# Reading an antibody interface with a YciI family protein

This site on a bacterial YciI family protein poses a mixed chemical problem. Its helices, strands and loops place oily and aromatic side chains near charges of both signs, so a binder must cover nonpolar surface while leaving polar groups with partners or access to water.

Target sequence: MNWYLLRLTAGRPDFAYTMTEAEQAVMGRHSAYWRGHLDEGTALIFSPVADPAGAWGLCIVQAVDAQAAAALTDADPAVVEGVGSYQVLQLFSPVLR

Starting antibody Fv: VH: QVQLQESGPGLVKPSETLSLTCTVSGFSVTSAFLHWVRQAPGKGLEWLGVIWMGEFPVYNTPFTSRLTISVDTSKNQFSLKLSSVTAADTAVYYCARSGDGYLDHWGQGTLVTVSS VL: EIVLTQSPDFQSVTPKEKVTITCRASQSVGNNLHWYQQKPDQSPKLLIKHASTLVSGIPSRFSGSGSGTDFTLTINSLEAEDAATYYCQQFTGMRLTFGQGTKLEIK

Predicted starting complex, target first:
Amino acid sequence: MNWYLLRLTAGRPDFAYTMTEAEQAVMGRHSAYWRGHLDEGTALIFSPVADPAGAWGLCIVQAVDAQAAAALTDADPAVVEGVGSYQVLQLFSPVLR
Amino acid sequence: QVQLQESGPGLVKPSETLSLTCTVSGFSVTSAFLHWVRQAPGKGLEWLGVIWMGEFPVYNTPFTSRLTISVDTSKNQFSLKLSSVTAADTAVYYCARSGDGYLDHWGQGTLVTVSS
Amino acid sequence: EIVLTQSPDFQSVTPKEKVTITCRASQSVGNNLHWYQQKPDQSPKLLIKHASTLVSGIPSRFSGSGSGTDFTLTINSLEAEDAATYYCQQFTGMRLTFGQGTKLEIK
């Protein structure tokens, strides 16, 4: 089992501040999706990141390989509805509490 | 129809916790930016904070140590708790929704008085 | 924090006059500047969104202009029901601020 950083970005840097009603509904389902994985233990952390260049979404997951991690992102309503896309980055040797 | 309505006690004693609930209808508390705004008598509007997607609160800086915003998804409500209140916290409290950066729907407001 | 400064704080006006209220942001907000009207004992009401877009149902005598840091709300031919307090607002960086308000009274 490996650890992966999943970075969600929207198509515009001010997305988090300028969501339409339709985009807000998608992001509500996105939040519920990752809450589910957090409760199951697949995800360790799920949070927005306060980046001065524009907010983005962080998730840290355990998966057997990068393809399995990418499959988790493909099922995210934010990706399915075309609101955002992911970078998938492996954590080399995470130190955990 | 999108509606928001504040509820809670109108009188709170100094040093206690002010607790308000906003009941929403016509949308889910998990699918919007939901704000608390207050207005002291004769004063301007003051933003207290927001909760995003039912999970992620952001508080105005003066309130970060005293303010909690939370949701109850089963009741479609979100709440404000402001601890250690003083007379300076006497105000009309509004709940409101934003989408595209502006507050498009407001509750009617509820007056909370902090008095012995 | 982005500070919004309105001018004037208070204005006594005659019906049918043109009224101009300004809002200055401490840093650029692009067009993400919105205007509200608040009458006594009422919730604020959105008038103008994104600097210049009139909200449906708002009378055409209201208009907004500006971008970046300098914004203007204009009331062409003031009516008695326009006596109210007016606020500008921005929401960037997950933080929302209001201007201090401009109170209009009828002479």

All structures and outcomes here are computed rather than measured, and real binding may differ. H: and L: mark the binder's heavy and light chains, each numbered sequentially. Each design is built on and compared with the current lead, initially the starting Fv.

## Design 1

Q: Is the H:Phe56 to Pro variant predicted to bind more strongly than the current lead?

A: No, far more weakly. In CDR-H2, H:Phe56 rests against target Phe46, Ser47 and Pro48. The variant cannot be placed reliably, so its contacts are unknown, but proline removes the aromatic surface and may also distort the loop.

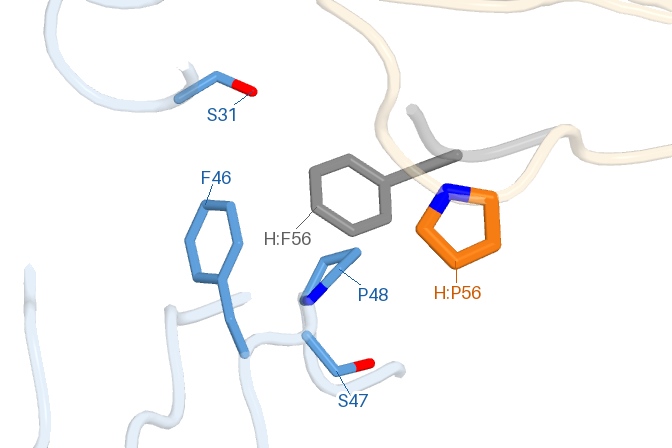
H:Phe56 (gray) to Pro (orange), overlaid on the earlier pose, with target Ser31, Phe46, Ser47 and Pro48 (blue). Throughout, dashed lines are the polar contacts of just the one model drawn; some don't hold up in repeat predictions, and the text doesn't count them.

## Design 2

Q: Does the H:Glu55 to Arg variant hold the target more tightly in the model?

A: Seemingly not; its grip loosens greatly. H:Glu55 forms a salt bridge with target Arg35. No dependable pose emerges with arginine, which probably turns that attraction into repulsion.

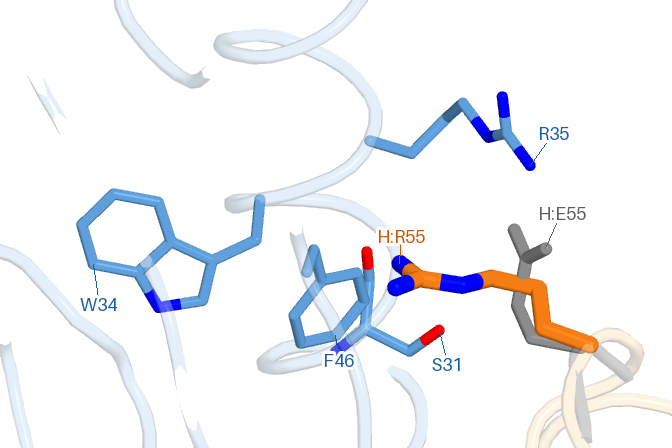
H:Glu55 to Arg, overlaid on the earlier pose, with target Ser31, Trp34, Arg35 and Phe46.

## Design 3

Q: Up, down or flat: predicted binding after H:Ser31 to Arg and H:Glu55 to Asp?

A: Sharply down. In the current lead, H:Ser31 grazes target Gln24, Ala25 and Gly28, while H:Glu55 pairs with target Arg35. The new pose is uncertain. Aspartate keeps the charge but may lack the reach, and arginine may crowd the target helix; either could be responsible.

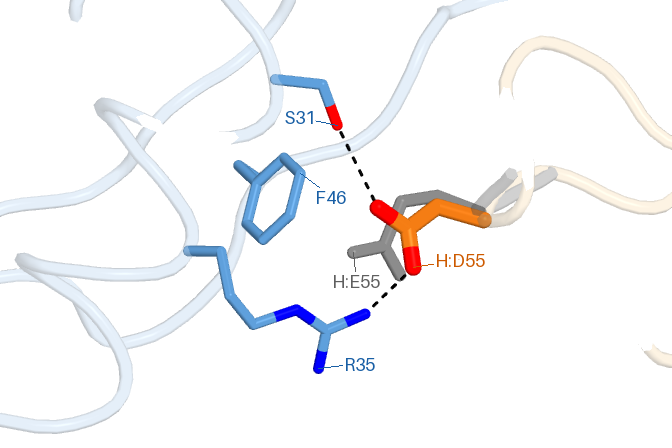
H:Glu55 to Asp, with target Ser31, Arg35 and Phe46.

## Design 4

Q: How would H:Asp100 to Glu change the modelled interaction?

A: It would strengthen it greatly, making this the current lead. In CDR-H3, aspartate lies against target Thr18. Glutamate instead meets target Thr20 and forms a backbone-to-backbone hydrogen bond with target Met19. The charge is unchanged, so the extra methylene plausibly lets the loop settle differently.

Elsewhere, H:Phe33 and H:Met53 gain contact with target Gln24, and H:Met53 trades target Ser31 for Gly28. H:Trp52 loses target Met19, and L:Met94 loses target Tyr17.

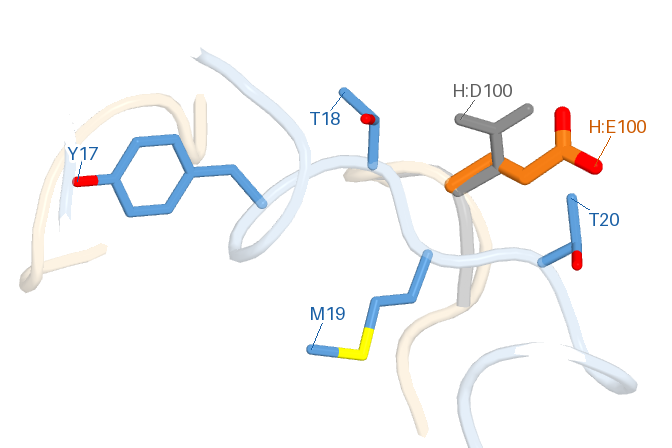
H:Asp100 to Glu, with target Tyr17, Thr18, Met19 and Thr20.

## Design 5

Q: True or false: H:Ser31 to His with H:Phe56 to Val would boost predicted affinity.

A: False; it falls steeply. The serine only brushes the target, whereas the phenylalanine covers target Phe46 through Pro48. The variant has no trustworthy pose. Valine may be too small for that patch, consistent with design 1, though histidine could also contribute.

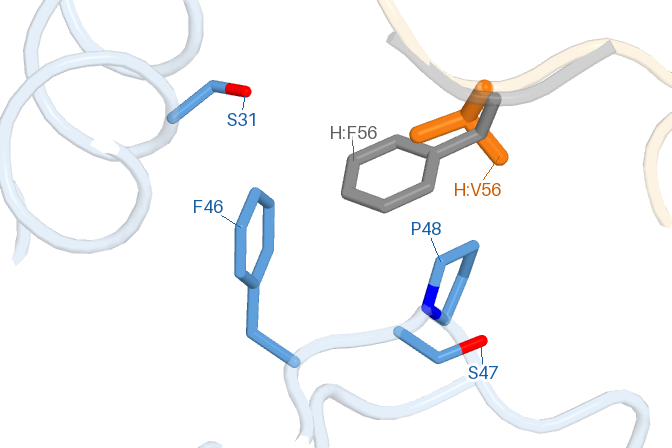
H:Phe56 to Val, overlaid on the earlier pose, with target Ser31, Phe46, Ser47 and Pro48.

## Design 6

Q: Do H:Ser98 to Thr and L:Phe91 to Met make a stronger predicted binder?

A: No, a roughly equivalent one, so neither is kept. Both residues at H:98 hydrogen-bond to target Gln24 through the backbone, and both at L:91 skim target Tyr17, which may explain the tolerance. H:Gly99 gains a backbone hydrogen bond to target Gln24, while H:Glu100 loses its bond to target Met19.

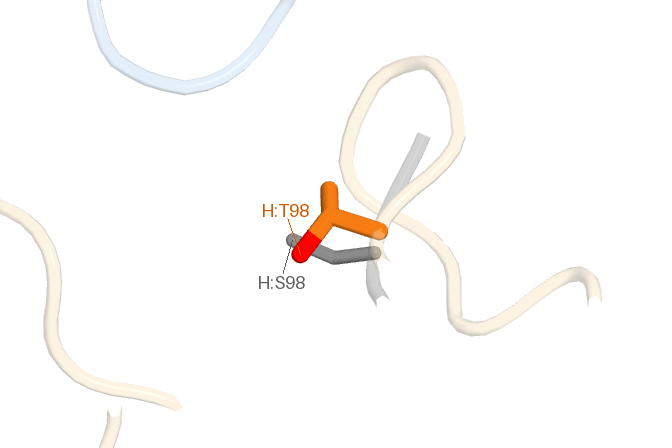
H:Ser98 to Thr, with no target residue near enough to draw.

## Design 7

Q: With H:Ser31 to Gln and H:Glu55 to Trp, does the modelled binder hold on more tightly?

A: Seemingly not; its grip is far looser. The binder adopts a different pose. Position H:31 leaves target Gln24, Ala25 and Gly28 to graze Arg35, and the tryptophan lies against target Ala50. Losing the H:Glu55 salt bridge is a likely cause, although this design does not separate the changes.

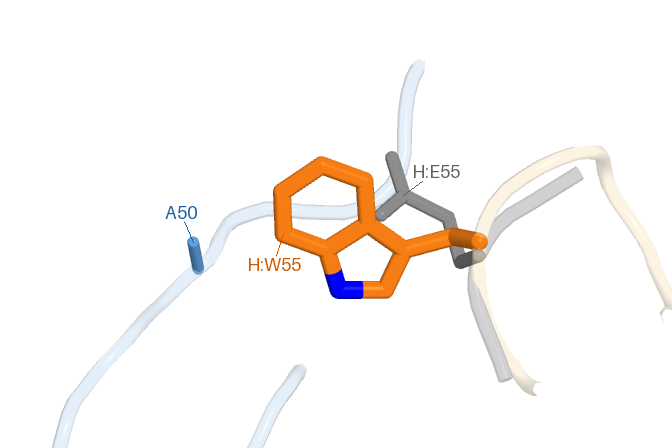
H:Glu55 to Trp, with the old binder overlaid on the new pose, beside target Ala50.

## Design 8

Q: Up, down or flat: computed binding after H:Gly99 to Val?

A: Far up, and this becomes the current lead, retaining H:Glu100. Glycine makes only glancing contact with target Met19 and Gln24, whereas valine nestles against target Glu21. Even glutamate has a nonpolar stretch to cover, and valine may also steady CDR-H3 by restricting its backbone.

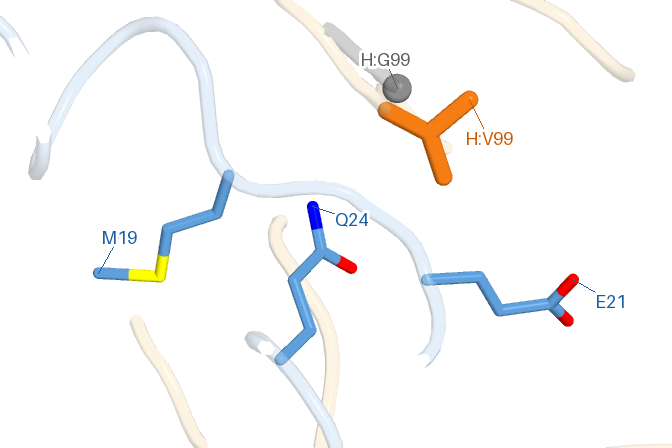
H:Gly99 to Val, with target Met19, Glu21 and Gln24.

## Design 9

Q: How would H:Thr30 to Ser change the predicted interaction?

A: It likely wouldn't, so the current lead stays. Either residue just reaches target Gly28, suggesting that the methyl group matters little.

Shifts elsewhere may cancel out. H:Trp52 trades target Tyr17 for Met19, H:Met53 gains a backbone hydrogen bond to target Ser31, and L:Phe91 settles against target Tyr17. Meanwhile, H:Phe56 loses target Ser47, and L:Met94 loses target Ala50.

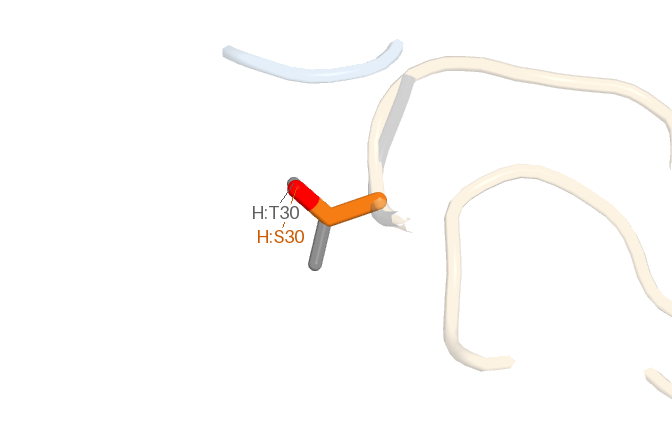
H:Thr30 to Ser, with no target residue near enough to draw.

## Design 10

Q: True or false: H:Thr30 to Ser with H:Pro57 to Thr would boost expected affinity.

A: True; it goes up, and both changes enter the current lead. Position H:30 still grazes target Gly28, and neither residue at H:57 touches the target consistently. Since the serine alone is neutral, replacing proline seems to make the difference, perhaps by relaxing CDR-H2.

L:Asn32 gains a hydrogen bond to target Asp14, and the H:Met53 and L:Phe91 gains of design 9 recur. H:Trp52 loses target Ala16 and Tyr17, and H:Phe56 loses target Ser47.

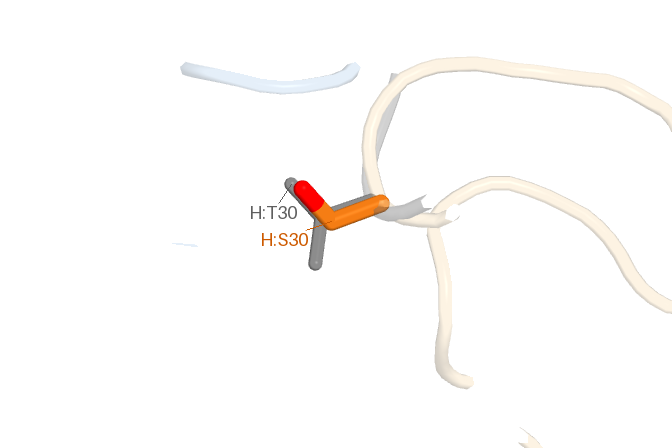
H:Thr30 to Ser in this design, with no target residue near enough to draw.

## Design 11

Q: Do H:Met53 to Phe and L:Thr92 to Ser make a stronger predicted binder?

A: No, a comparable one, and neither is kept. Methionine contacts target Gln24 and Met27, with a backbone hydrogen bond to target Ser31. Phenylalanine lacks that bond but touches all three, plus target Met19 and Gly28. At L:92, threonine's close contact with target Tyr17 fades to a light touch. Gains and losses may balance.

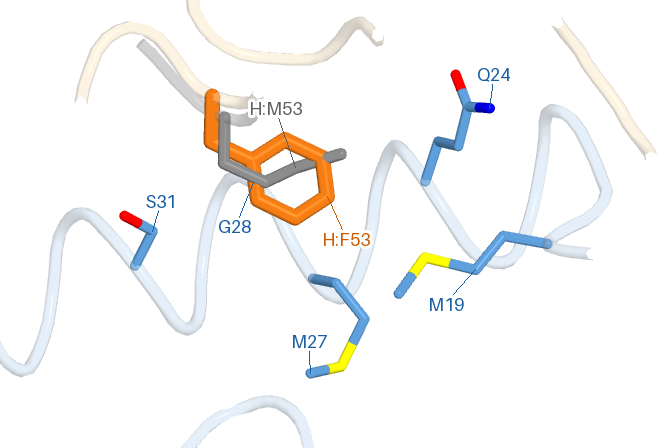
H:Met53 to Phe, with target Met19, Gln24, Met27, Gly28 and Ser31.

## Design 12

Q: Does the L:Asn32 to His variant hold on more tightly in the model?

A: Seemingly not; its grip stays similar, and asparagine remains. Both side chains hydrogen-bond to target Asp14, so histidine appears to fill the same role in CDR-L1.

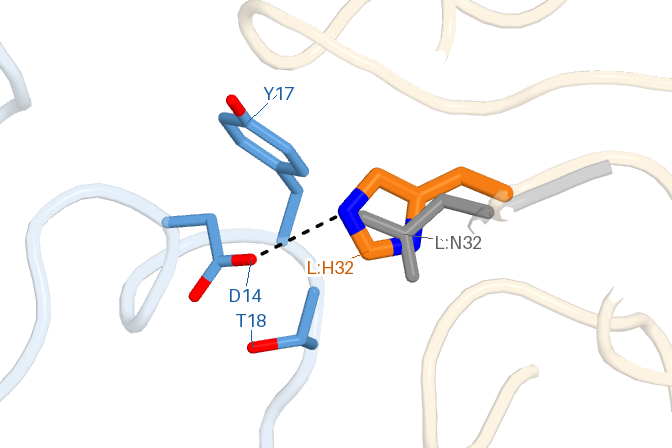
L:Asn32 to His, with target Asp14, Tyr17 and Thr18.

## Design 13

Q: Up, down or flat: predicted binding after H:Met53 to Phe alone?

A: Flat, so methionine stays. The ring again covers more of the target while the backbone hydrogen bond to target Ser31 disappears. Broader contact need not mean a better design. Comparison with design 11 also suggests that L:Thr92 to Ser costs little.

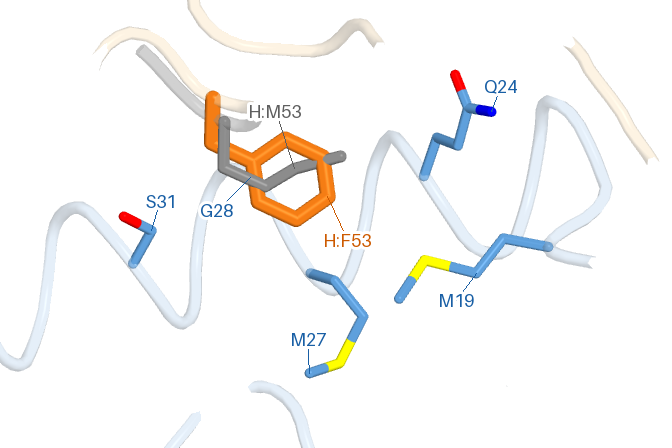
H:Met53 to Phe alone, with target Met19, Gln24, Met27, Gly28 and Ser31.

## Design 14

Q: How would H:Gly101 to Thr change the computed interaction?

A: It would weaken it. Glycine skims target Tyr17 and Thr18, and threonine presses against both, but L:Asn32 loses its hydrogen bond to target Asp14. The added bulk may displace this stretch of the target, or CDR-H3 may need glycine's flexibility here.

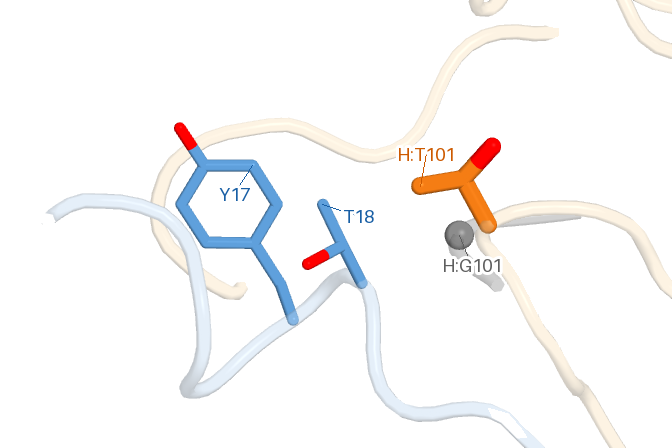
H:Gly101 to Thr, with target Tyr17 and Thr18.

## Design 15

Q: True or false: H:Ala32 to Ser would boost predicted affinity.

A: False; it stays about level, and alanine remains. Both residues merely brush target Gln24, and the added hydroxyl apparently finds no partner on the target.

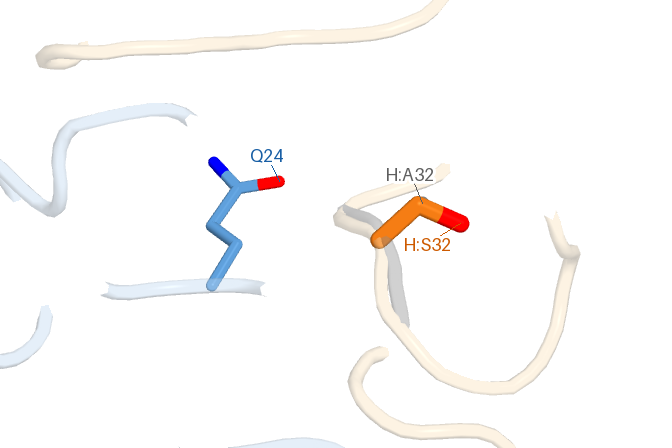
H:Ala32 to Ser, with target Gln24.

## What this target wants

Design 10 is the best overall and is predicted to bind far better than the starting Fv. It carries H:Thr30 to Ser, H:Pro57 to Thr, H:Gly99 to Val and H:Asp100 to Glu.

Final sequence: VH: QVQLQESGPGLVKPSETLSLTCTVSGFSVSSAFLHWVRQAPGKGLEWLGVIWMGEFTVYNTPFTSRLTISVDTSKNQFSLKLSSVTAADTAVYYCARSVEGYLDHWGQGTLVTVSS VL: EIVLTQSPDFQSVTPKEKVTITCRASQSVGNNLHWYQQKPDQSPKLLIKHASTLVSGIPSRFSGSGSGTDFTLTINSLEAEDAATYYCQQFTGMRLTFGQGTKLEIK

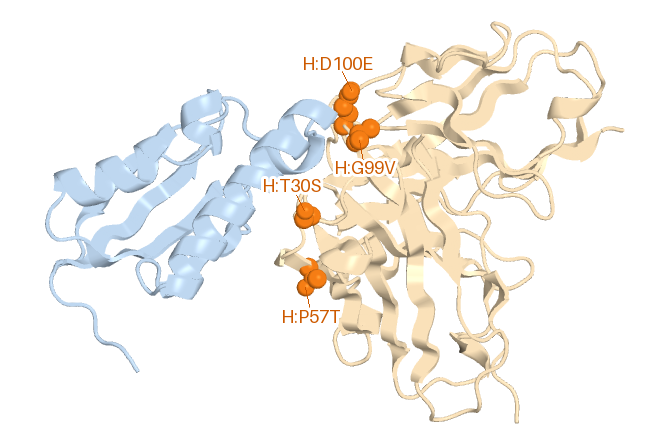
The final complex, with the target pale blue, the binder pale orange and side chains differing from the start as orange spheres.

In CDR-H2, the predictions favor an aromatic ring at H:56 against target Phe46 and Pro48, and glutamate at H:55 opposite target Arg35. Either methionine or phenylalanine serves at H:53, and threonine is preferred to proline at H:57, at least alongside H:Ser30.

In CDR-H3, they favor valine at H:99 against target Glu21, the longer acid at H:100 beside target Thr20, and glycine at H:101. At L:32, either asparagine or histidine supplies a hydrogen bond to target Asp14. The modelled interface also includes H:Arg97 paired with target Glu21, H:Phe33 against target Met19 and Gln24, and CDR-L3 around target Tyr17, though the first two go untested.

The predictions argue against proline at H:56, charge reversal at H:55 and added bulk at H:101. Other replacements at H:55 and H:56 also fare badly, but always alongside a larger residue at H:31, so their separate costs are unknown.